# Tuning a minibinder against a RidA family protein

The starting design is a 76-residue minibinder that rests two helices, a short strand and its tail against a RidA family protein from Micromonospora craniellae. All structures and binding changes here are computational predictions, not experimental observations.

Target sequence: MGYSRGIRVGNQIFVAGTTAIDANGKACAEDVGAQTDYVIRKIQATLRQLGGELHHVVSTVTHLTDLSYFDDYARMFQKYFGDITPVNTTVQAPLLRPDLLVEITATAVLVQSSDFTSSSTS

Starting binder: SLEELLRRLMQAYVDEARQAKSAEELASVMLRYMQRFARYRHSPVFREYARKLYQVAKEKGFDLSKYIVPGDKYGQ

Structure prediction before any mutation:
Amino acid sequence: MGYSRGIRVGNQIFVAGTTAIDANGKACAEDVGAQTDYVIRKIQATLRQLGGELHHVVSTVTHLTDLSYFDDYARMFQKYFGDITPVNTTVQAPLLRPDLLVEITATAVLVQSSDFTSSSTS
Amino acid sequence: SLEELLRRLMQAYVDEARQAKSAEELASVMLRYMQRFARYRHSPVFREYARKLYQVAKEKGFDLSKYIVPGDKYGQ
């Protein structure tokens, strides 16, 4: 137990850096697009366990192991987040194992749309 | 050393957790711990102090299930 995948306090959820390790302890695929899909599905599952959804995500940090993976990663990221538009920082960084190509950290805030739009009139 | 400094800083979070009056207060301490030391999250010292925080919850009888999804055996 010395690690939390996700923590919720009030309306904030923090999802720790998530990689494509599957139920067997292996990377789910060799392809960064497939790994990104799996990572975002794990983040979604964690959010749902804590009462959130992907559309609540306001911030992501992505680590890619090689810059050549950016286009395939970004295509998959856009599939999930294209309408949500969280702020995102993407950097090149090594991961714990050579078979892991992408890691995403996410912060979500559980607010209603009306709460967000009411302050723009002044 | 860096490890000695980290242990002192991380211990302050364990000390604060011992003062928590509810599961939500303890989860808040754990959230701040995770955020502050995120760059060290794969290190043994980070995991050691994370375990101490979980142990405080156990000792106080706090149910963290509404606030925390624990990591798995593969460190995910």
């Amino acid at each position: 137990m010395g690690y939390s995948r996700g923590i919720r306090v009030g309306n904030q959820i923090f999802v720790a850096g998530t990689t494509a390790i599957d139920a067997n302890g292996k990377a789910c695929a060799e392809d960064v697009g497939a790994q990104t899909d799996y990572v975002i599905r794990k983040i979604q599952a964690t959010l749902r366990q804590l009462g959130g959804e992907l559309h609540h995500v306001v911030s992501t940090v992505t680590h890619l192991t090689d810059l050549s993976y950016f286009d395939d990663y970004a295509r998959m990221f856009q599939k999930y987040f294209g309408d949500i538009t969280p702020v995102n920082t993407t950097v090149q960084a090594p991961l714990l194992r050579p078979d892991l190509l992408v890691e995403i950290t996410a912060t979500a805030v559980l607010v209603q749309s009306s709460d967000f739009t009411s302050s723009s009139t002044s | 050393s860096l490890e000695e400094l980290l242990r002192r800083l991380m211990q302050a979070y364990v000390d604060e957790a011992r003062q928590a009056k509810s599961a939500e207060e303890l989860a808040s301490v754990m959230l701040r711990y995770m955020q502050r030391f995120a760059r060290y999250r794969h290190s043994p010292v980070f995991r050691e102090y994370a375990r101490k925080l979980y142990q405080v919850a156990k000792e106080k009888g706090f149910d963290l299930s509404k606030y925390i999804v624990p990591g798995d055996k593969y460190g995910q």

On the binder's second helix, Ser28, Leu31, Met34 and Gln35 cover a hydrophobic patch formed by target Ile7, Val9 and Phe14. Binder residues 67 to 71 pair, backbone to backbone, with the target stretch from Tyr3 to Arg8. Binder Arg41 reaches target Glu103, and the tail lies near target Thr19 and Ile21.

## Round 1: E24S/S28A/M34I

In the binder's second helix, Glu24 grazes target Val9 and Gly10, Ser28 rests on target Val9, and Met34 covers target Ser4 and Ile7. The predicted verdict on this variant is strongly destabilizing for binding.

Ser24 has no lasting contact, Ala28 only brushes Val9, and Ile34 keeps Ile7 but loses Ser4. Reduced reach probably thins the interface, though no single mutation can be blamed.

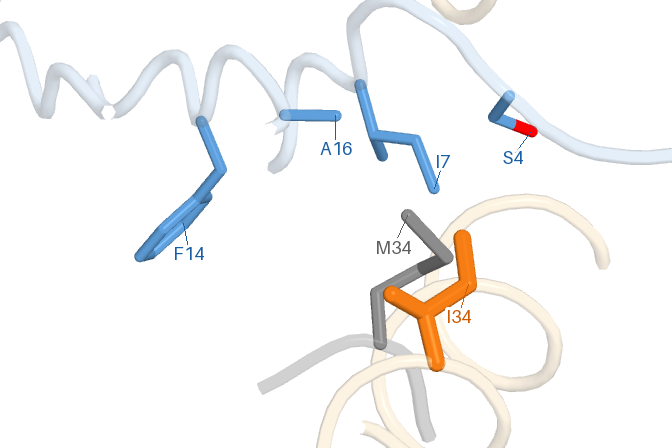
M34I near target Ser4, Ile7, Phe14 and Ala16, with the old side chain gray, the new one orange and target residues blue. The close-ups each come from a single predicted structure, whose polar contacts are dashed; the discussion ignores those that don't recur across predictions.

## Round 2: Y67I

Binder Tyr67, just before the strand, shares a backbone hydrogen bond with target Arg8. The modelled grip of the Y67I variant loosens sharply.

No reliable bound arrangement emerges. The side chain seems to matter, though the backbone contact does not explain why.

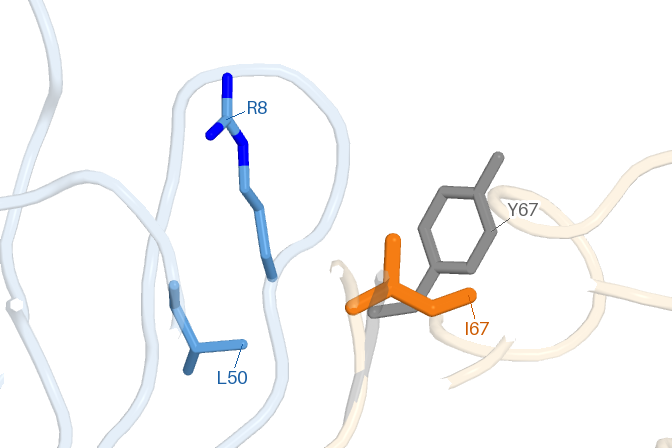
Y67I beside target Arg8 and Leu50.

## Round 3: L31Y/Y67W/Y74H

Binder Leu31 covers target Ile7, Val9 and Phe14, Tyr67 pairs with target Arg8, and Tyr74 lies on target Ile21, Asn24 and Gly25. The computed verdict is a badly impaired binder.

Its placement is uncertain. Larger rings at 31 and 67 might crowd the interface, or histidine might cover less of the target loop.

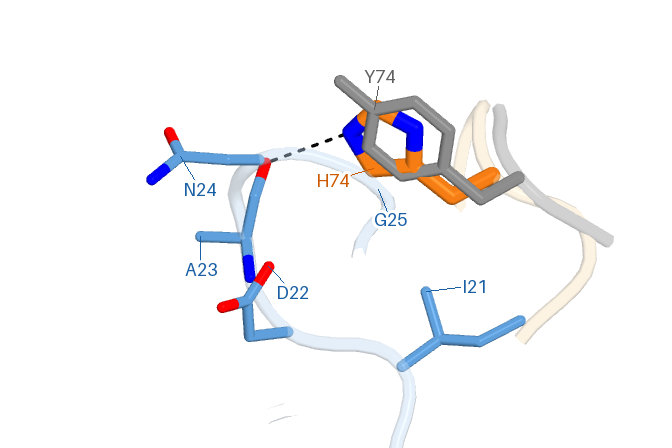
Y74H beside the target loop from Ile21 to Gly25.

## Round 4: A27G

Ala27, in the binder's second helix, lightly touches target Ile7, Arg8 and Val9. In the prediction, A27G appears to impair binding severely.

The complex is no longer well defined. Glycine removes a methyl group and frees the backbone, which may unsettle this helix.

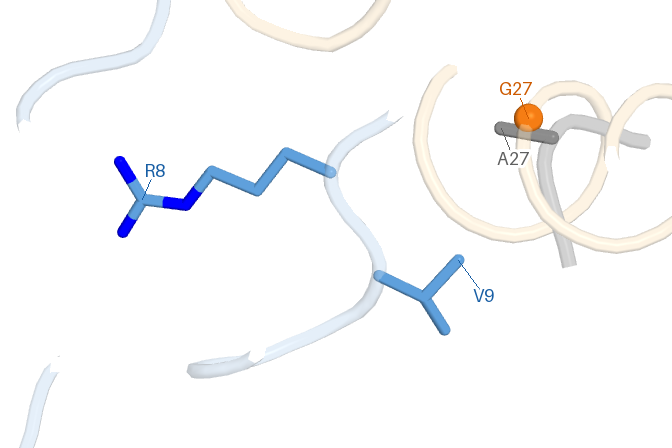
A27G next to target Arg8 and Val9.

## Round 5: M34I/G71Y/Y74F

Binder Met34 contacts target Ser4 and Ile7, Gly71 pairs with the backbone of target Tyr3, and Tyr74 covers the loop around target Ile21. The combination is predicted to be very unfavorable for binding.

There is no dependable docking geometry. Tyrosine may not fit where the strand had glycine, but the other mutations could also contribute.

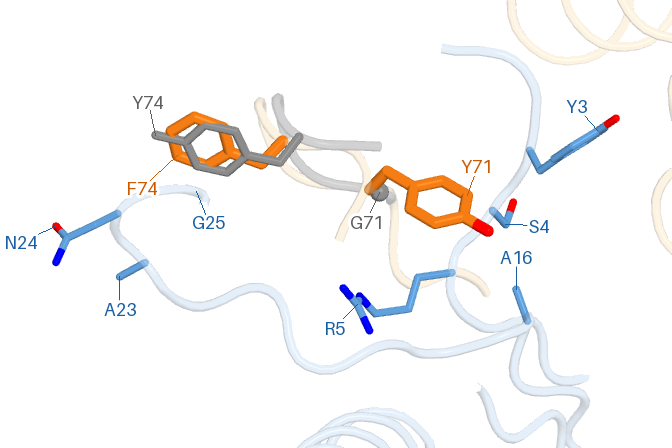
G71Y and Y74F with target Tyr3 to Arg5, Ala16 and Ala23 to Gly25.

## Round 6: A27R/R47K/V69T

Binder Ala27 skims target residues 7 to 9, and Arg47 on the third helix skims target Gly2. Binder Val69 pairs with target Arg5 and Gly6 and nestles against target Thr46, Gln49 and Leu50. Judged against the running best, the expected effect on binding is a large reduction.

The binder cannot be placed reliably. Threonine's hydroxyl may suit valine's site poorly, and arginine may be too bulky at 27.

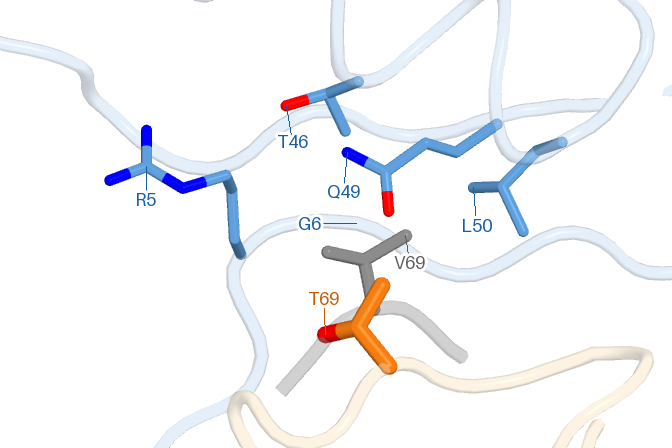
V69T, overlaid on the earlier design's pose, with target Arg5, Gly6, Thr46, Gln49 and Leu50.

## Round 7: A27M/V69H/G75L

Binder Ala27 borders target Val9, Val69 spans the target's strand and helix, and Gly75 in the tail brushes target Tyr3. This set is computed to be heavily destabilizing for binding.

No convincing complex forms. A polar ring in valine's place is one plausible cause, inseparable here from the added bulk at 27 and 75.

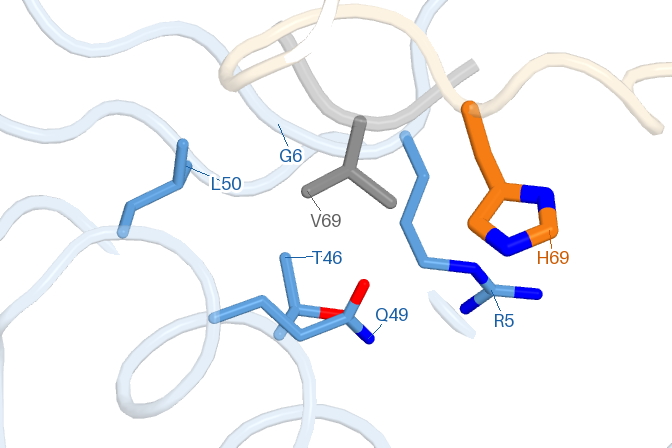
V69H, overlaid on the earlier design's pose, among target Arg5, Gly6, Thr46, Gln49 and Leu50.

## Round 8: R51S

Arg51, on the binder's third helix, leans on target Gly2. With serine there, the predicted grip neither tightens nor loosens appreciably.

Ser51 only grazes target Met1 and Gly2, suggesting that the arginine contact contributes little. The mutation is not kept.

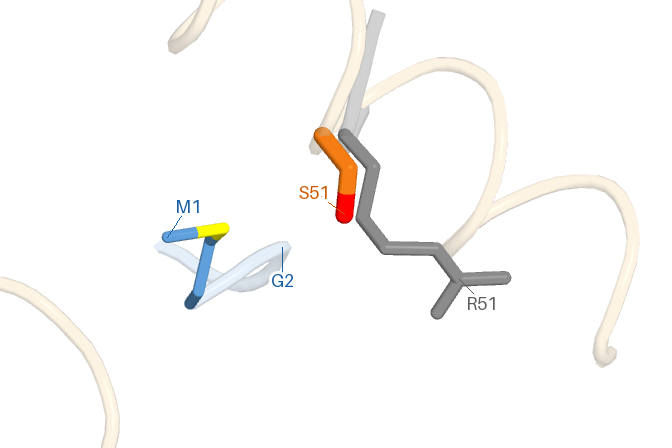
R51S beside target Met1 and Gly2.

## Round 9: A27T

Binder Ala27 sits just within reach of target Ile7, Arg8 and Val9. The A27T variant is predicted to be an impaired binder.

Thr27 keeps those faint contacts and the tail gains hydrogen bonds to target Tyr3, but binder Ser28 loses its packing against Val9. Since glycine also fares poorly, the position probably prefers a small, good helix former.

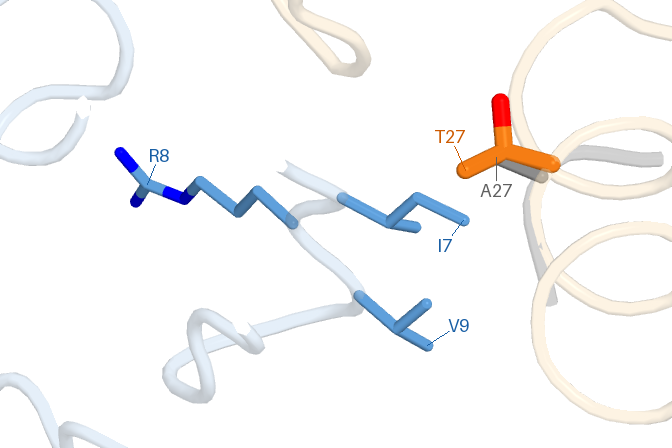
A27T facing target Ile7, Arg8 and Val9.

## Round 10: S28A/Y67E/D72E

Binder Ser28 touches target Val9, Tyr67 pairs with target Arg8, and Asp72 in the binder's strand has no persistent partner. These mutations appear to impair modelled binding greatly.

The bound position is unresolved, so nothing supports a salt bridge from Glu67 to Arg8. Losing the aromatic ring may be part of the cost.

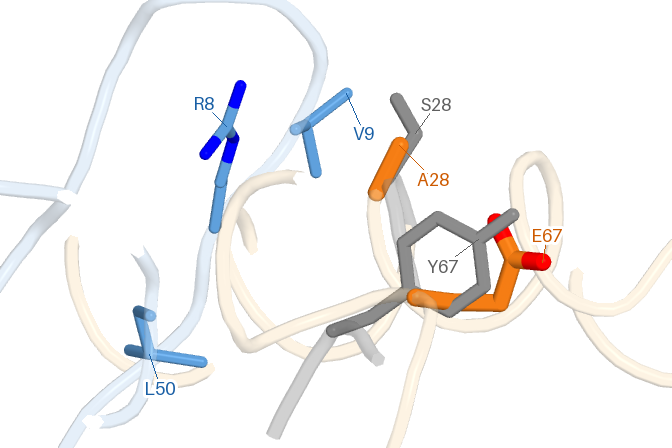
Y67E and S28A, overlaid on the earlier design's pose, with target Arg8, Val9 and Leu50.

## Round 11: Y67S/D72N

Binder Tyr67 bonds to the backbone of target Arg8, while binder Asp72 makes no regular contact. The pair of mutations is predicted to be unfavorable for binding.

Ser67 preserves the bond, Asn72 stays unengaged, and binder Gly75 gains a hydrogen bond to target Tyr3. These contacts do not explain the decline. The starting design remains the running best.

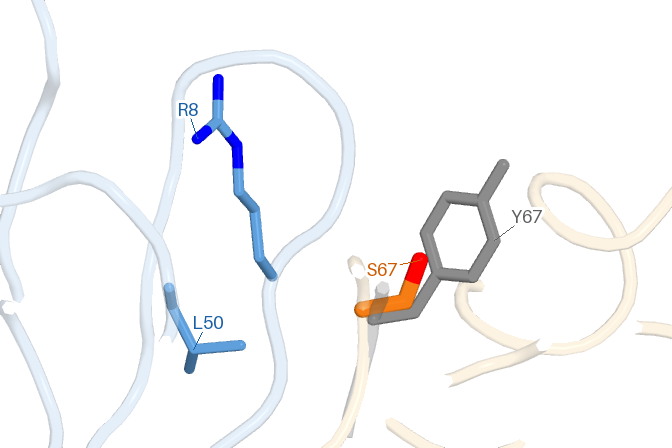
Y67S near target Arg8 and Leu50.

## Round 12: L31M/Y33F/P70Q

Binder Leu31 sits on target Ile7, Val9 and Phe14. Binder Tyr33 has no stable contact, and Pro70 skims target Tyr3 to Arg5. Against the running best, the computed effect on binding is an improvement, and all three mutations carry forward.

Met31 keeps leucine's partners and adds target Arg8, Gln12 and Ile13, while contacts at 33 and 70 are unchanged. Binder His42 trades target Leu96 for a hydrogen bond to target Glu103, and binder Met34 and Ala50 lose target Ile7 and Gly2, respectively. Flexible methionine may spread better across the sheet, but its effect is not isolated.

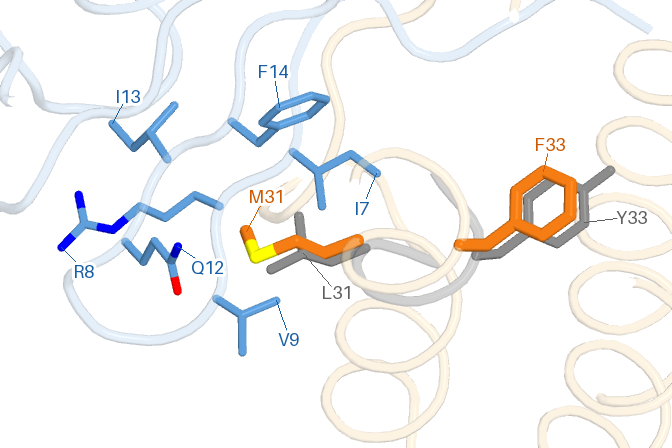
L31M and Y33F with target Ile7 to Val9 and Gln12 to Phe14.

## Round 13: F46Y/A50M

In the running best, neither Phe46 nor Ala50 of the binder's third helix consistently touches the target. The predicted verdict is stabilizing for binding, and both mutations are kept.

Tyr46 stays out of contact, and Met50 just reaches target Gly2 and Ser4. Binder Met34 regains target Ile7 as Met31 releases target Ile13. The helices may seat better, though these small shifts give no clear explanation.

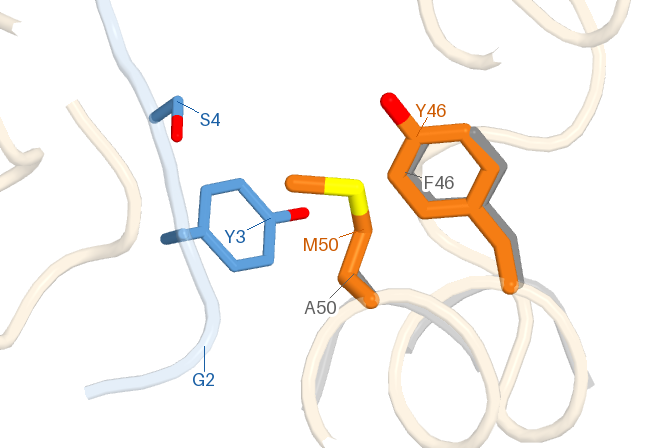
A50M and F46Y with target Gly2, Tyr3 and Ser4.

## Round 14: R41L

Arg41, in a binder loop, lies against target Ala16 and Gly17, hydrogen-bonds to the latter's backbone and forms a salt bridge with target Glu103. The modelled grip of the R41L variant tightens, making it the running best.

Leu41 gives up the polar interactions and settles against target Tyr3, Ala16 and Gly17. Nonpolar packing may be worth more here than a salt bridge, which must pay for shedding water.

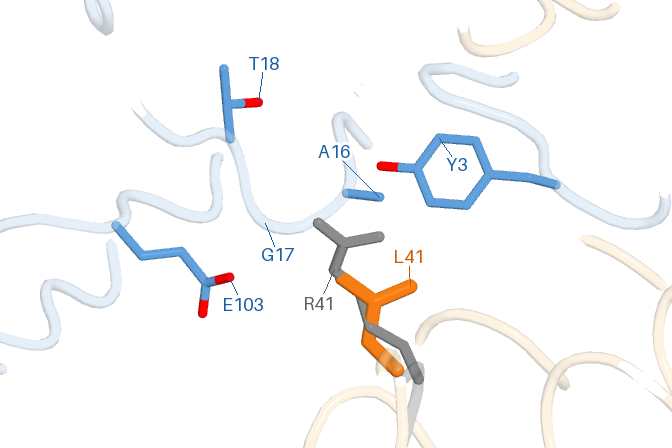
R41L among target Tyr3, Ala16, Gly17, Thr18 and Glu103.

## Round 15: M34I/Y74T

Binder Met34 now covers target Ser4, Ile7 and Phe14, and Tyr74 rests on target Ile21, Asn24 and Gly25. The prediction is a severely impaired binder.

Ile34 loses Ser4, and Thr74 hardly reaches Ile21 and Gly25. Binder Gln76 also loses its bond to the backbone of target Thr19. Both shorter, branched side chains probably cover too little surface, despite new packing by binder His42 and Ile68.

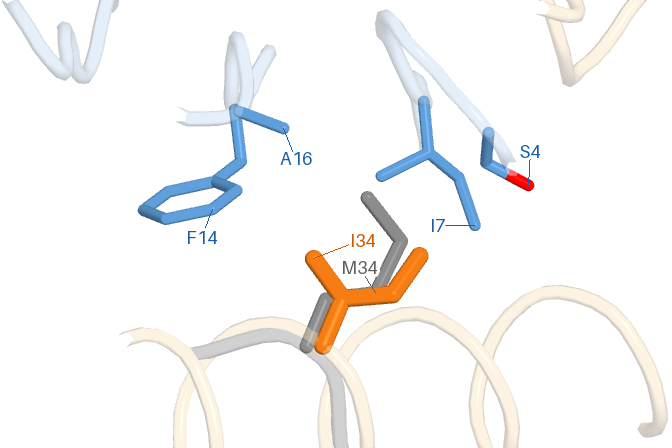
M34I against target Ser4, Ile7, Phe14 and Ala16.

## Round 16: V69L/G75L/Q76T

Binder Val69 fits between target Arg5 and the target helix, and Gly75 bonds to target Tyr3. Binder Gln76 bonds to target Arg5 and Thr19 and touches target Ile21. The trio appears to impair predicted binding.

Leu69 keeps the strand pairing but loses packing against Arg5. Leu75 touches Tyr3 without the hydrogen bond, Thr76 bonds to target Gly17, Thr19 and Lys42, and binder Tyr74 loses target Asn24. The new contacts seemingly fail to repay the lost ones.

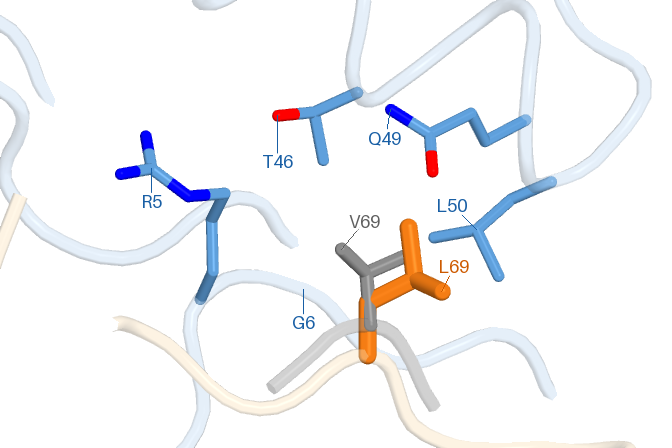
V69L with target Arg5, Gly6, Thr46, Gln49 and Leu50.

## Round 17: A38V/V69F/Y74N

Ala38, in a binder loop, grazes target Phe14. Binder Val69 contacts target Arg5 and the target helix, and Tyr74 covers target Ile21, Asn24 and Gly25. This variant is expected to be highly unfavorable for binding.

Val38 reaches target Thr105, Phe69 loses its Arg5 packing, and Asn74 shifts to target Ala23. Backbone pairing between binder Gly71 and target Tyr3 is among the other losses, suggesting a displaced strand and tail.

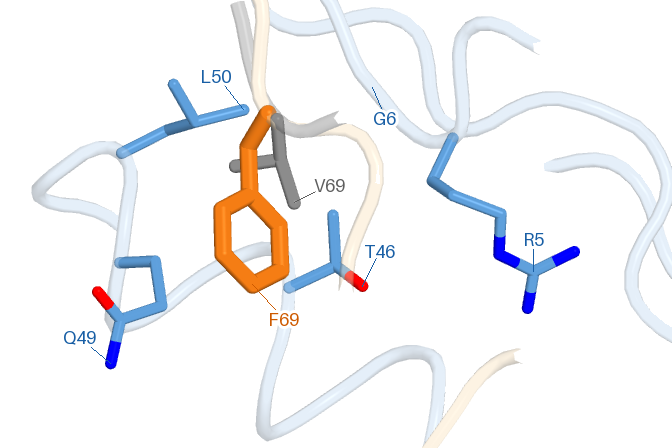
V69F beside target Arg5, Gly6, Thr46, Gln49 and Leu50.

## Round 18: M34R/Q70S

Binder Met34 lies on target Ser4, Ile7 and Phe14, while Gln70 brushes target Tyr3 to Arg5. Relative to the running best, the predicted effect on binding is a steep reduction.

No trustworthy arrangement remains. A charge on the hydrophobic patch is the likelier cause, though Q70S is not tested separately.

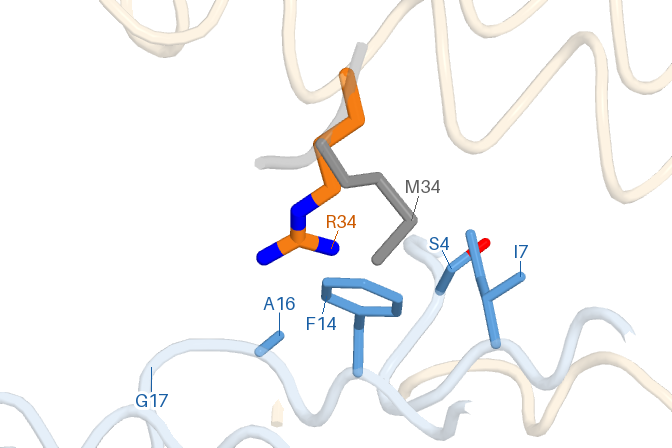
M34R near target Ser4, Ile7, Phe14, Ala16 and Gly17.

## The resulting design and what the target wants

The overall best is the round 14 design, L31M/Y33F/R41L/F46Y/A50M/P70Q. It is predicted to bind far better than the start, with a confidently modelled interface.

Final binder: SLEELLRRLMQAYVDEARQAKSAEELASVMMRFMQRFARYLHSPVYREYMRKLYQVAKEKGFDLSKYIVQGDKYGQ

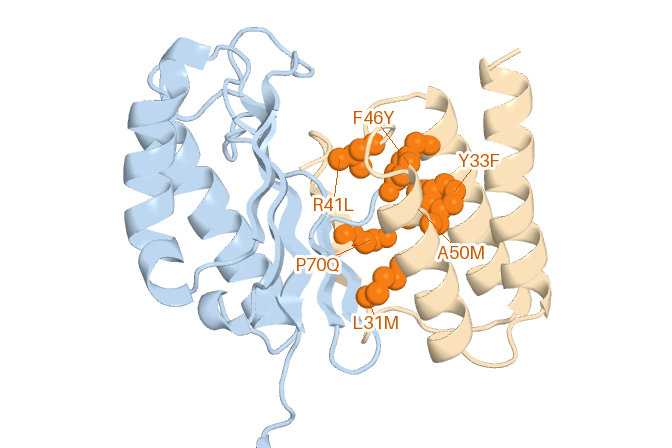
The final complex, with the target pale blue, the binder pale orange and side chains that differ from the start as orange spheres.

The predictions favor flexible, nonpolar side chains over target Ile7, Val9 and Phe14, with methionine at binder positions 31 and 34. At binder position 41 they prefer leucine to arginine against target Tyr3, Ala16 and Gly17, the only gain traced to a single mutation. Binder His42 and Tyr54 supply hydrogen bonds to target Glu103 and Ser4, respectively.

They also favor preserving the binder's paired strand and tail: tyrosine at 67, compact valine at 69, glycine at 71 and 75, tyrosine at 74 over the target loop, and glutamine at 76 bonding to target Thr19. Most of that evidence comes from combined mutations, so the individual preferences are tentative.

The predictions argue against replacing binder Ala27 or Tyr67, even though their side-chain contacts look modest. Variants with isoleucine or arginine at 34, or with polar or larger residues at 69, also fare worse, always alongside other mutations.